The target is a heavy-metal-associated domain-containing protein from a Peptococcaceae bacterium, possibly just one domain of it.

Target sequence: MSWYFQNKNQIDSALLIITNMSTKEDFLKIKNEFMSVEGIKDVKYYPSKRIQVLYDNGKITLQHLTMILDKTGYKYVKRACRNCMK

Starting minibinder, 91 residues: NEEEEEDAGVLEGMDFSRSDVRDHFRMLRHEAEEYLGGMAIYNKYRGRIRRLIRRAERASKKRAQRLYNRAARVIARAMEEIDVIAAAQEN

Predicted structure:
């Protein structure tokens, strides 16, 4: 993995786990929905069932990302990492 | 493809490039570091993943594609094992 969260020059990224994404078609449906929104720059797949969304943080918030996902009908997982109590 | 019997968690029908697999492998380690016991899982799969990547780097274009896809499936299986322990640690 060589992605970074960047909060300057207006490009940032978020990693989401999409629990019911199982085929390339599923990923492409999600990617197409994101890419139709101004401010979304790219959507990449990562195992297992993860997507990385690159976005303009001056136009898109994390809440907007979940609203876009809700339109797709796909589900995502929010997890508290036990070792991430940092 | 019969070499892809480890296709759990990998999107059906996707091809993965060398750069994809290398990025996936780095993410696997990052995720493994987040959970107790995750690095044990990472180390369980690390050798096989590295060998597949090295073989793919020496192979013809068509064979390399098959090997990268197999590496991606091994990474996905490792990630699924990490996700199981992550869920147990969150609940």
């Amino acid at each position: 993995m060589s992605w970074y969260f960047q909060n300057k020059n207006q490009i940032d990224s978020a990693l989401l786990i999409i629990t019911n994404m199982s085929t390339k078609e599923d990923f492409l449906k999600i990617k197409n929905e994101f890419m139709s929104v101004e401010g979304i720059k790219d959507v990449k797949y990562y195992p297992s069932k993860r997507i990385q969304v690159l976005y303009d943080n001056g136009k898109i918030t994390l809440q907007h990302l979940t609203m876009i996902l809700d339109k797709t009908g796909y589900k995502y997982v929010k997890r508290a990492c036990r070792n991430c109590m940092k | 493809n019969e070499e892809e019997e480890e296709d759990a968690g990998v999107l059906e029908g996707m091809d993965f490039s060398r750069s994809d697999v290398r990025d996936h492998f780095r993410m696997l380690r990052h995720e493994a570091e987040e959970y107790l016991g995750g690095m044990a899982i990472y180390n369980k799969y690390r050798g096989r993943i590295r060998r597949l990547i090295r073989r793919a780097e020496r192979a013809s274009k068509k064979r390399a594609q098959r090997l990268y896809n197999r590496a991606a499936r091994v990474i996905a299986r490792a990630m699924e094992e990490i996700d199981v322990i992550a869920a147990a640690q969150e609940n």

The site includes the target's M21 to K24 stretch, a patch from Y45 to R50, the strand residue L15, and a loop running through R79 to C84. All structures and binding effects here are computed from modelled interfaces, not measured.

Each variant makes replacements in the working design, the best binder so far, and is compared with it.

## Variant 1

Do H to Y at position 30 and M to F at position 79 weaken the interaction?

Result: No, the predicted interaction tightens greatly. In helix 2, H30 has no lasting contact, whereas Y30 lies against target N83 and C84. In helix 4, F79 keeps methionine's contacts with target P47 and R50 but leaves S48. Either ring may improve packing, and both are carried forward.

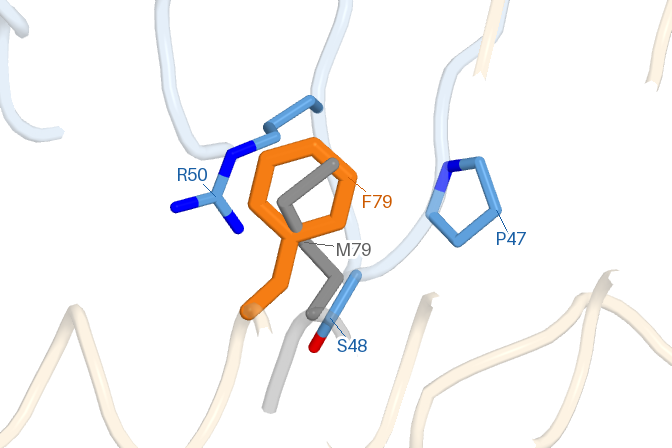
M to F at position 79 beside target P47, S48 and R50, with the old side chain gray, the new one orange and target residues blue. Each close-up shows one of several predicted models, with close polar atoms joined by dashes; the description keeps to bonds found in a majority of the models.

## Variant 2

Do L to A at position 11 and A to E at position 76 make a weaker binder?

Result: Yes, it is predicted to be far weaker. Loop residue L11 nestles among target M21, S22, T23, K24, F27 and Y45, while alanine only grazes Y45. In helix 4, E76 gains a hydrogen bond to target Y45, but the lost hydrophobic packing probably outweighs it.

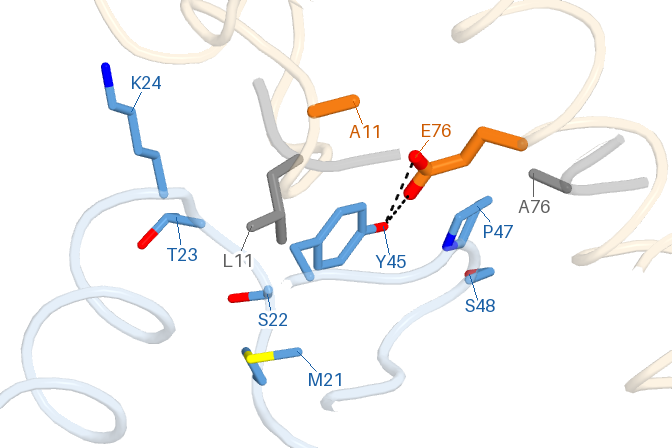
L to A at position 11 and A to E at position 76, with target M21 to K24, Y45, P47 and S48.

## Variant 3

Is Y to F at position 30, with D to Y at position 83, a predicted improvement?

Result: No, a large step backward. The variant cannot be placed reliably on the target, so its contacts are unknown. In helix 4, D83 forms salt bridges with target R50 and R79, which tyrosine cannot do. That is a plausible cause, though the missing Y30 hydroxyl may also matter.

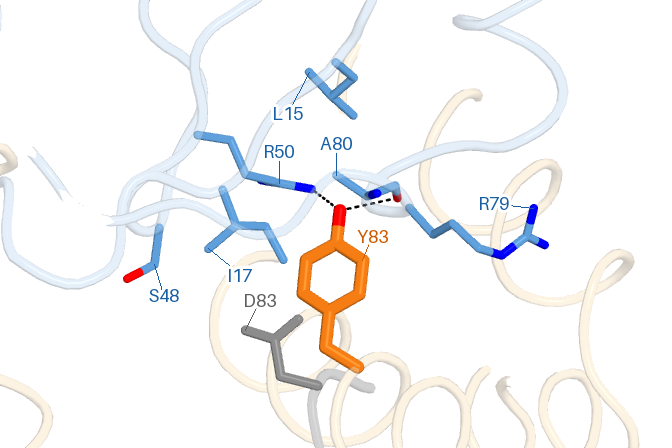
D to Y at position 83, near target L15, I17, R50 and R79.

## Variant 4

Would you keep or drop E to Q at position 34 with D to E at position 83?

Result: Drop it; predicted binding suffers. In helix 2, E34 touches target A80 and C81 and holds R82 by a salt bridge and a hydrogen bond to its backbone. Neutral Q34 maintains none of this. E83 still pairs with target R50 and R79, so position 34 is the likelier cause.

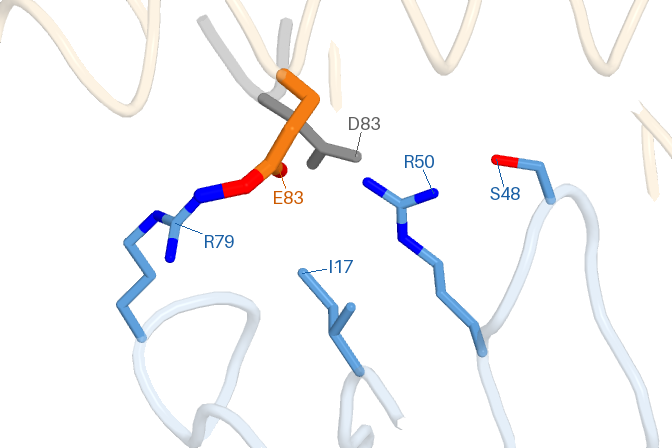
D to E at position 83, with target I17, S48, R50 and R79.

## Variant 5

How would E to Q at position 31 and E to N at position 80 change the interaction?

Result: They are predicted to strengthen it. In helix 2, Q31 stays against target L15 and trades a salt bridge with target R50 for a hydrogen bond to the target's A80 backbone. In helix 4, N80 hydrogen-bonds to target S48, which E80 only brushes. Neutral amides may suit these uncharged partners, and both join the working design.

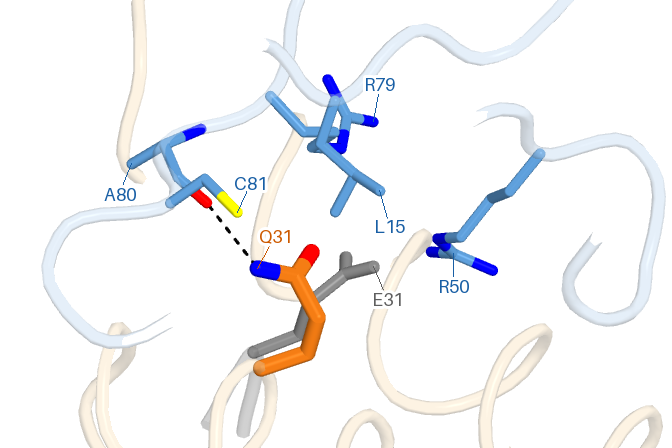
E to Q at position 31, with target L15, R50 and A80.

## Variant 6

Tighter or looser binding after M to L at position 27 and E to Q at position 34?

Result: Much looser, as modelled. In helix 2, L27 retains target L15 and Y46 but misses C84, which the longer methionine reaches. Q34 again lets go of target R82. Both replacements appear to release the same target loop.

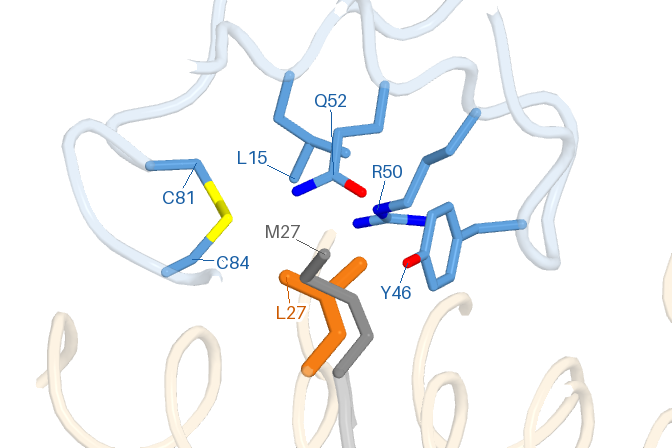
M to L at position 27, with target L15, Y46 and C84.

## Variant 7

Do Q to E at position 31 and F to M at position 79 weaken the interaction?

Result: Yes, the predicted interaction weakens sharply. Both restore starting residues. E31 regains its salt bridge with target R50 but loses the bond to target A80, and M79 touches target P47, S48 and R50. The amide, the flat ring or both seem to fit better than the originals.

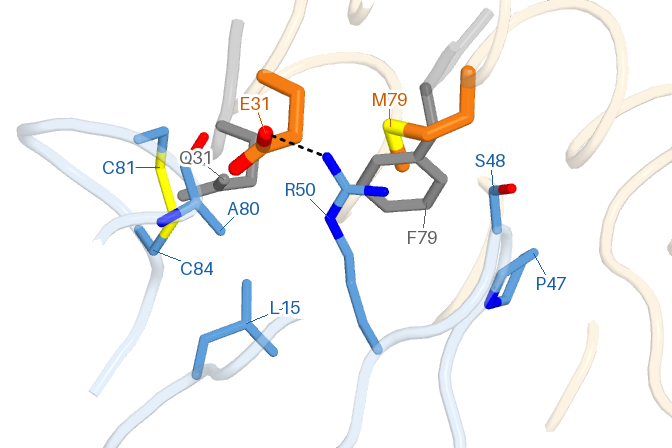
Q to E at position 31 and F to M at position 79, with target L15, P47, R50 and A80.

## Variant 8

Is the binder weaker with L to M at position 11 and E to K at position 34?

Result: Yes, far weaker in the prediction. M11 keeps only target Y45 from leucine's pocket. K34 loses glutamate's contacts, plausibly because target R82 repels it. The binder also shifts, and its E12 loses backbone hydrogen bonds to target S22 and K24.

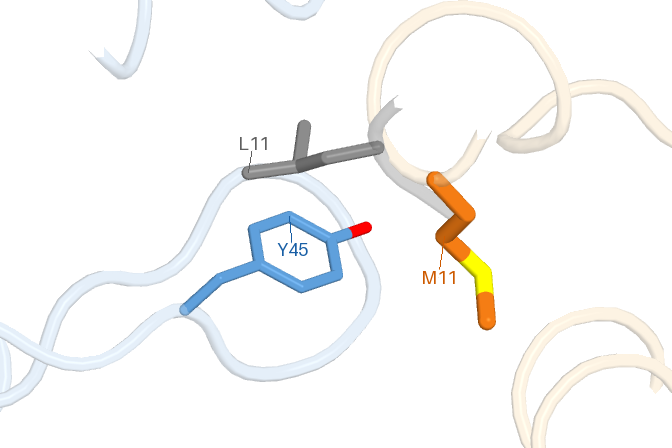
L to M at position 11 beside target Y45, with the old binder laid onto the new pose.

## Variant 9

Are G to H at position 9 and E to Q at position 34 predicted to improve on the working design?

Result: No, a step backward. Loop position 9 only skims target Y45, S48 and K49 with either residue. Q34 hydrogen-bonds to target R82 this time, but lacks the salt bridge and the packing, suggesting that a neutral partner is not enough.

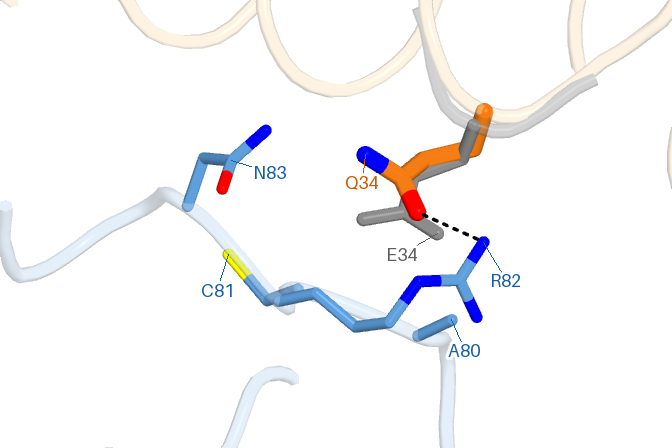
E to Q at position 34, with target A80 to N83.

## Variant 10

Would you keep or drop V to I at position 10 with I to D at position 75?

Result: Drop it; computed binding suffers. Loop residue I10 rests on target P47 as valine does. In helix 4, I75 hardly meets the target, while D75 forms a salt bridge with target R50. Binder Q31 meanwhile switches its hydrogen bond from target A80 to R50, so the new charge may disturb existing pairings.

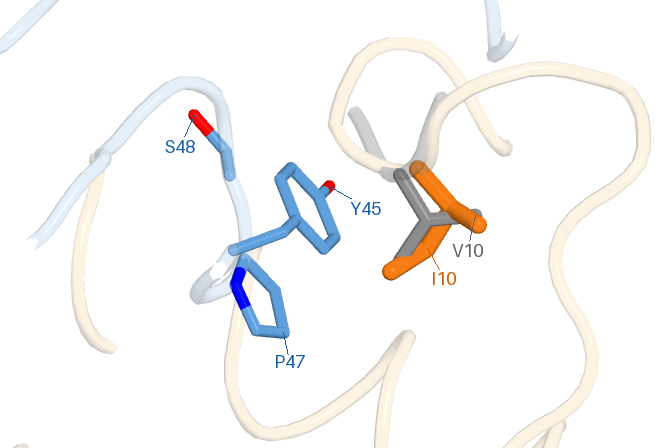
V to I at position 10, with target Y45, P47 and S48.

## Variant 11

How would A to G at position 8 and F to Y at position 79 affect the interaction?

Result: They are expected to weaken it. Loop position 8 remains in marginal contact with target S48, and Y79 meets target P47 and R50 as phenylalanine does. These contacts do not explain the loss.

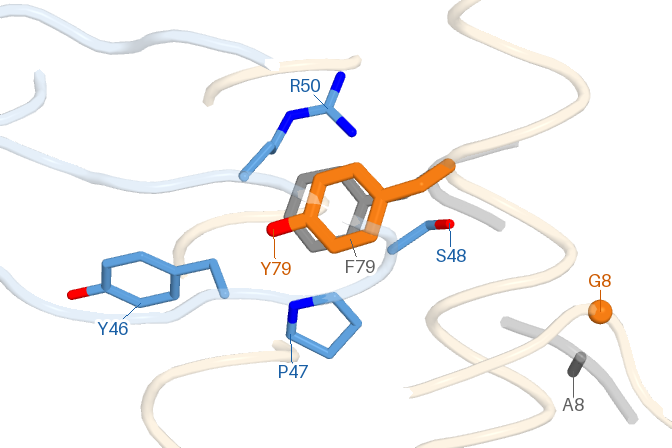
F to Y at position 79 and A to G at position 8, with target Y46, P47, S48 and R50.

## Variant 12

Tighter or looser after G to D at position 9 and E to G at position 12?

Result: Neither, really; predicted binding is about the same. D9 stays at the fringe of the site. G12 loses glutamate's packing against target T23 but keeps the hydrogen bonds to target S22 and K24, which run backbone to backbone and need no side chain. The working design is unchanged.

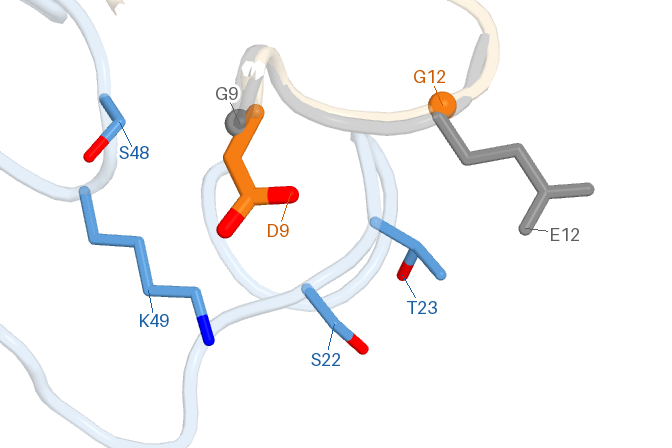
E to G at position 12 and G to D at position 9, with target S22, T23, S48 and K49.

## Variant 13

Do E to P at position 34 and Y to R at position 35 weaken the interaction?

Result: Yes, the modelled interaction is much weaker. P34 scarcely reaches target R82, and loop residue 35 stays peripheral, near target R79. Binder Y30 also loses target N83 and C84. Proline removes the charge and may distort the end of helix 2.

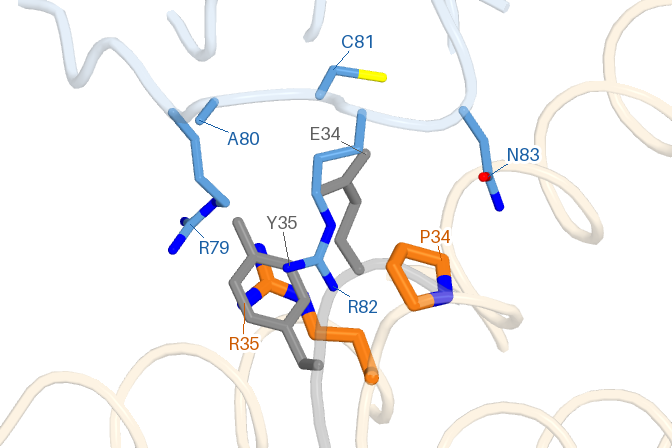
E to P at position 34 and Y to R at position 35, with target R79 to N83.

## Variant 14

Would Y to E at position 30 and E to K at position 34 give a weaker binder?

Result: Yes, a far weaker one is predicted. E30 gives up the ring's contacts with target N83 and C84, and K34 leaves target R82, merely brushing C81. Binder M27 and Q31 lose their hold on that loop too, suggesting that these helix 2 contacts support one another.

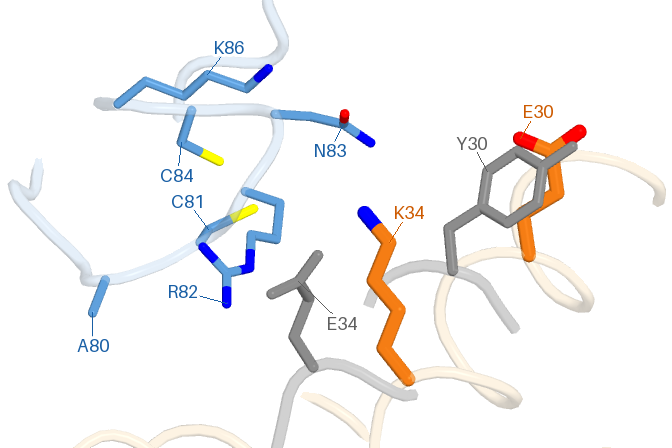
E to K at position 34 and Y to E at position 30, with target A80 to C84 and K86.

## Variant 15

Is L to F at position 11, with F to K at position 79, a predicted improvement?

Result: No, a large setback. No trustworthy arrangement of the complex emerges, so any reason is tentative. F11 may be too bulky for leucine's pocket, and K79 would put a positive charge where the ring meets target P47 and R50.

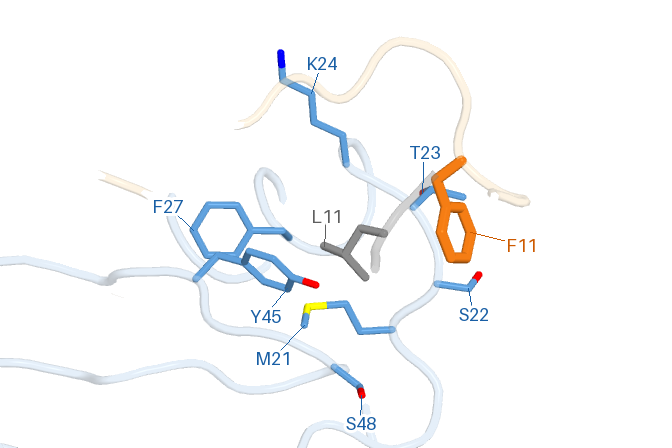
L to F at position 11 near target M21, F27 and Y45, with the variant laid onto the working design's pose.

## Variant 16

Would you keep or drop D to F at position 23 with A to D at position 87?

Result: Drop it; predicted binding suffers badly. Both original residues make only glancing contact. F23 in helix 2 now lies against target Y46 and Q52, and D87 in helix 4 forms a salt bridge with target R79. However, binder M27 and Q31 both lose target L15, which may cost more than the additions bring.

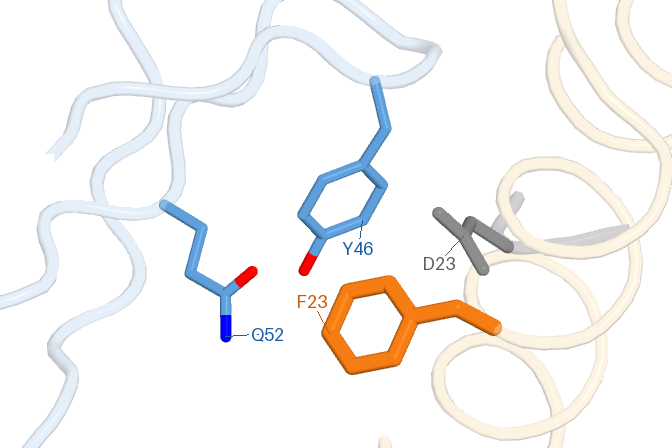
D to F at position 23, with target Y46 and Q52.

## Variant 17

How would H to I at position 24 and A to S at position 76 change the interaction?

Result: They are predicted to weaken it. In helix 2, I24 keeps histidine's contacts with target Y46 and P47, while position 76 still only grazes target P47 and S48. Binder V10 comes away from target P47, but the contacts offer no clear explanation.

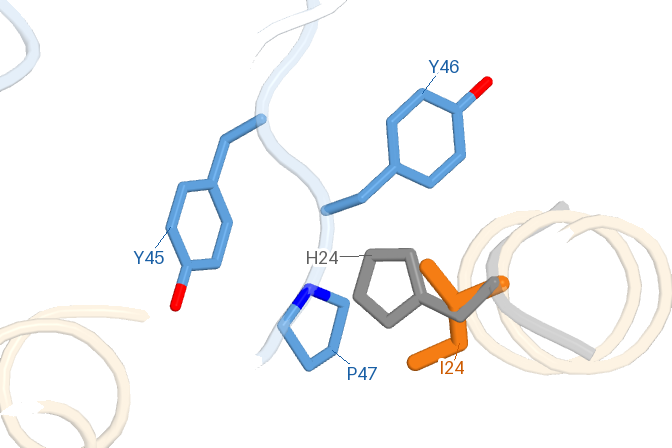
H to I at position 24, with target Y45, Y46 and P47.

## Variant 18

Tighter or looser after V to N at position 10 and D to A at position 83?

Result: Much looser, by prediction. N10 exchanges packing against target P47 for a hydrogen bond to target Y45. A83 forfeits the salt bridges with target R50 and R79, probably the greater loss.

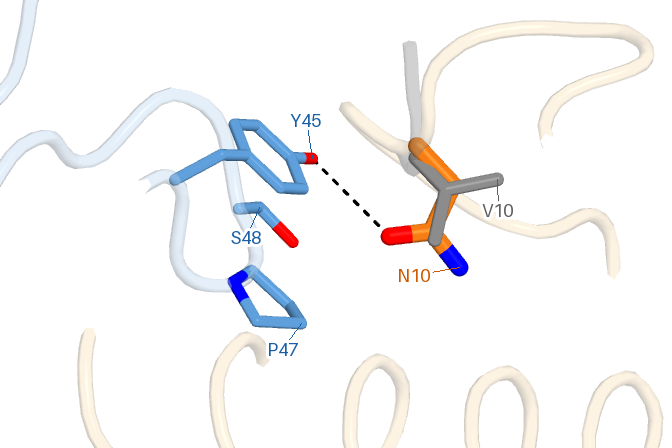
V to N at position 10, with target Y45, P47 and S48.

## What the target favors

The best design is variant 5, predicted to bind far better than the start. It carries H to Y at position 30, E to Q at position 31, M to F at position 79 and E to N at position 80.

Final sequence: NEEEEEDAGVLEGMDFSRSDVRDHFRMLRYQAEEYLGGMAIYNKYRGRIRRLIRRAERASKKRAQRLYNRAARVIARAFNEIDVIAAAQEN

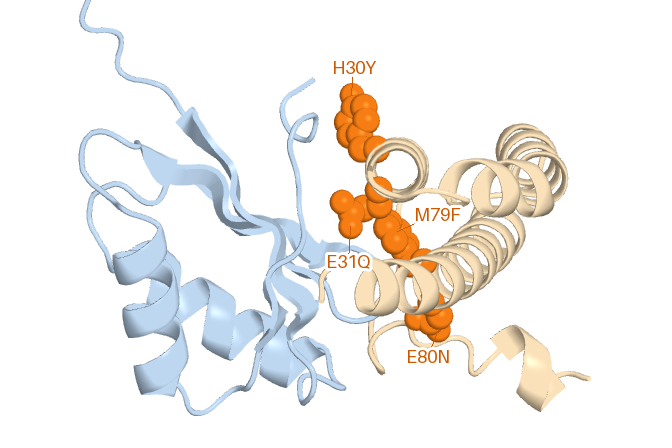
The final complex, with the target pale blue, the binder pale orange and the side chains that differ from the start as orange spheres.

Because the replacements come in pairs, preferences at single positions are inferences. In the binder's loop, the predictions favor leucine at 11, fitted among target M21, F27 and Y45, with binder M14 and F16 also covering that tyrosine. Position 12 appears to work mainly through its backbone.

Along helix 2, they favor H24 against target Y46 and P47, and a long, flexible M27 spanning target L15, Y46 and C84. Tyrosine at 30, a neutral amide at 31 and glutamate at 34 hold the target loop around R82. Along helix 4, they favor phenylalanine at 79 against target P47 and R50, asparagine at 80 for target S48, and an acid at 83 between target R50 and R79.

The predictions argue against reshaping L11, removing the negative charge at 34 or 83, and putting a polar or charged group at 79. Extra salt bridges from 75 or 87 come with lost contacts elsewhere and weaker predicted binding, so a new contact should be weighed against what it displaces.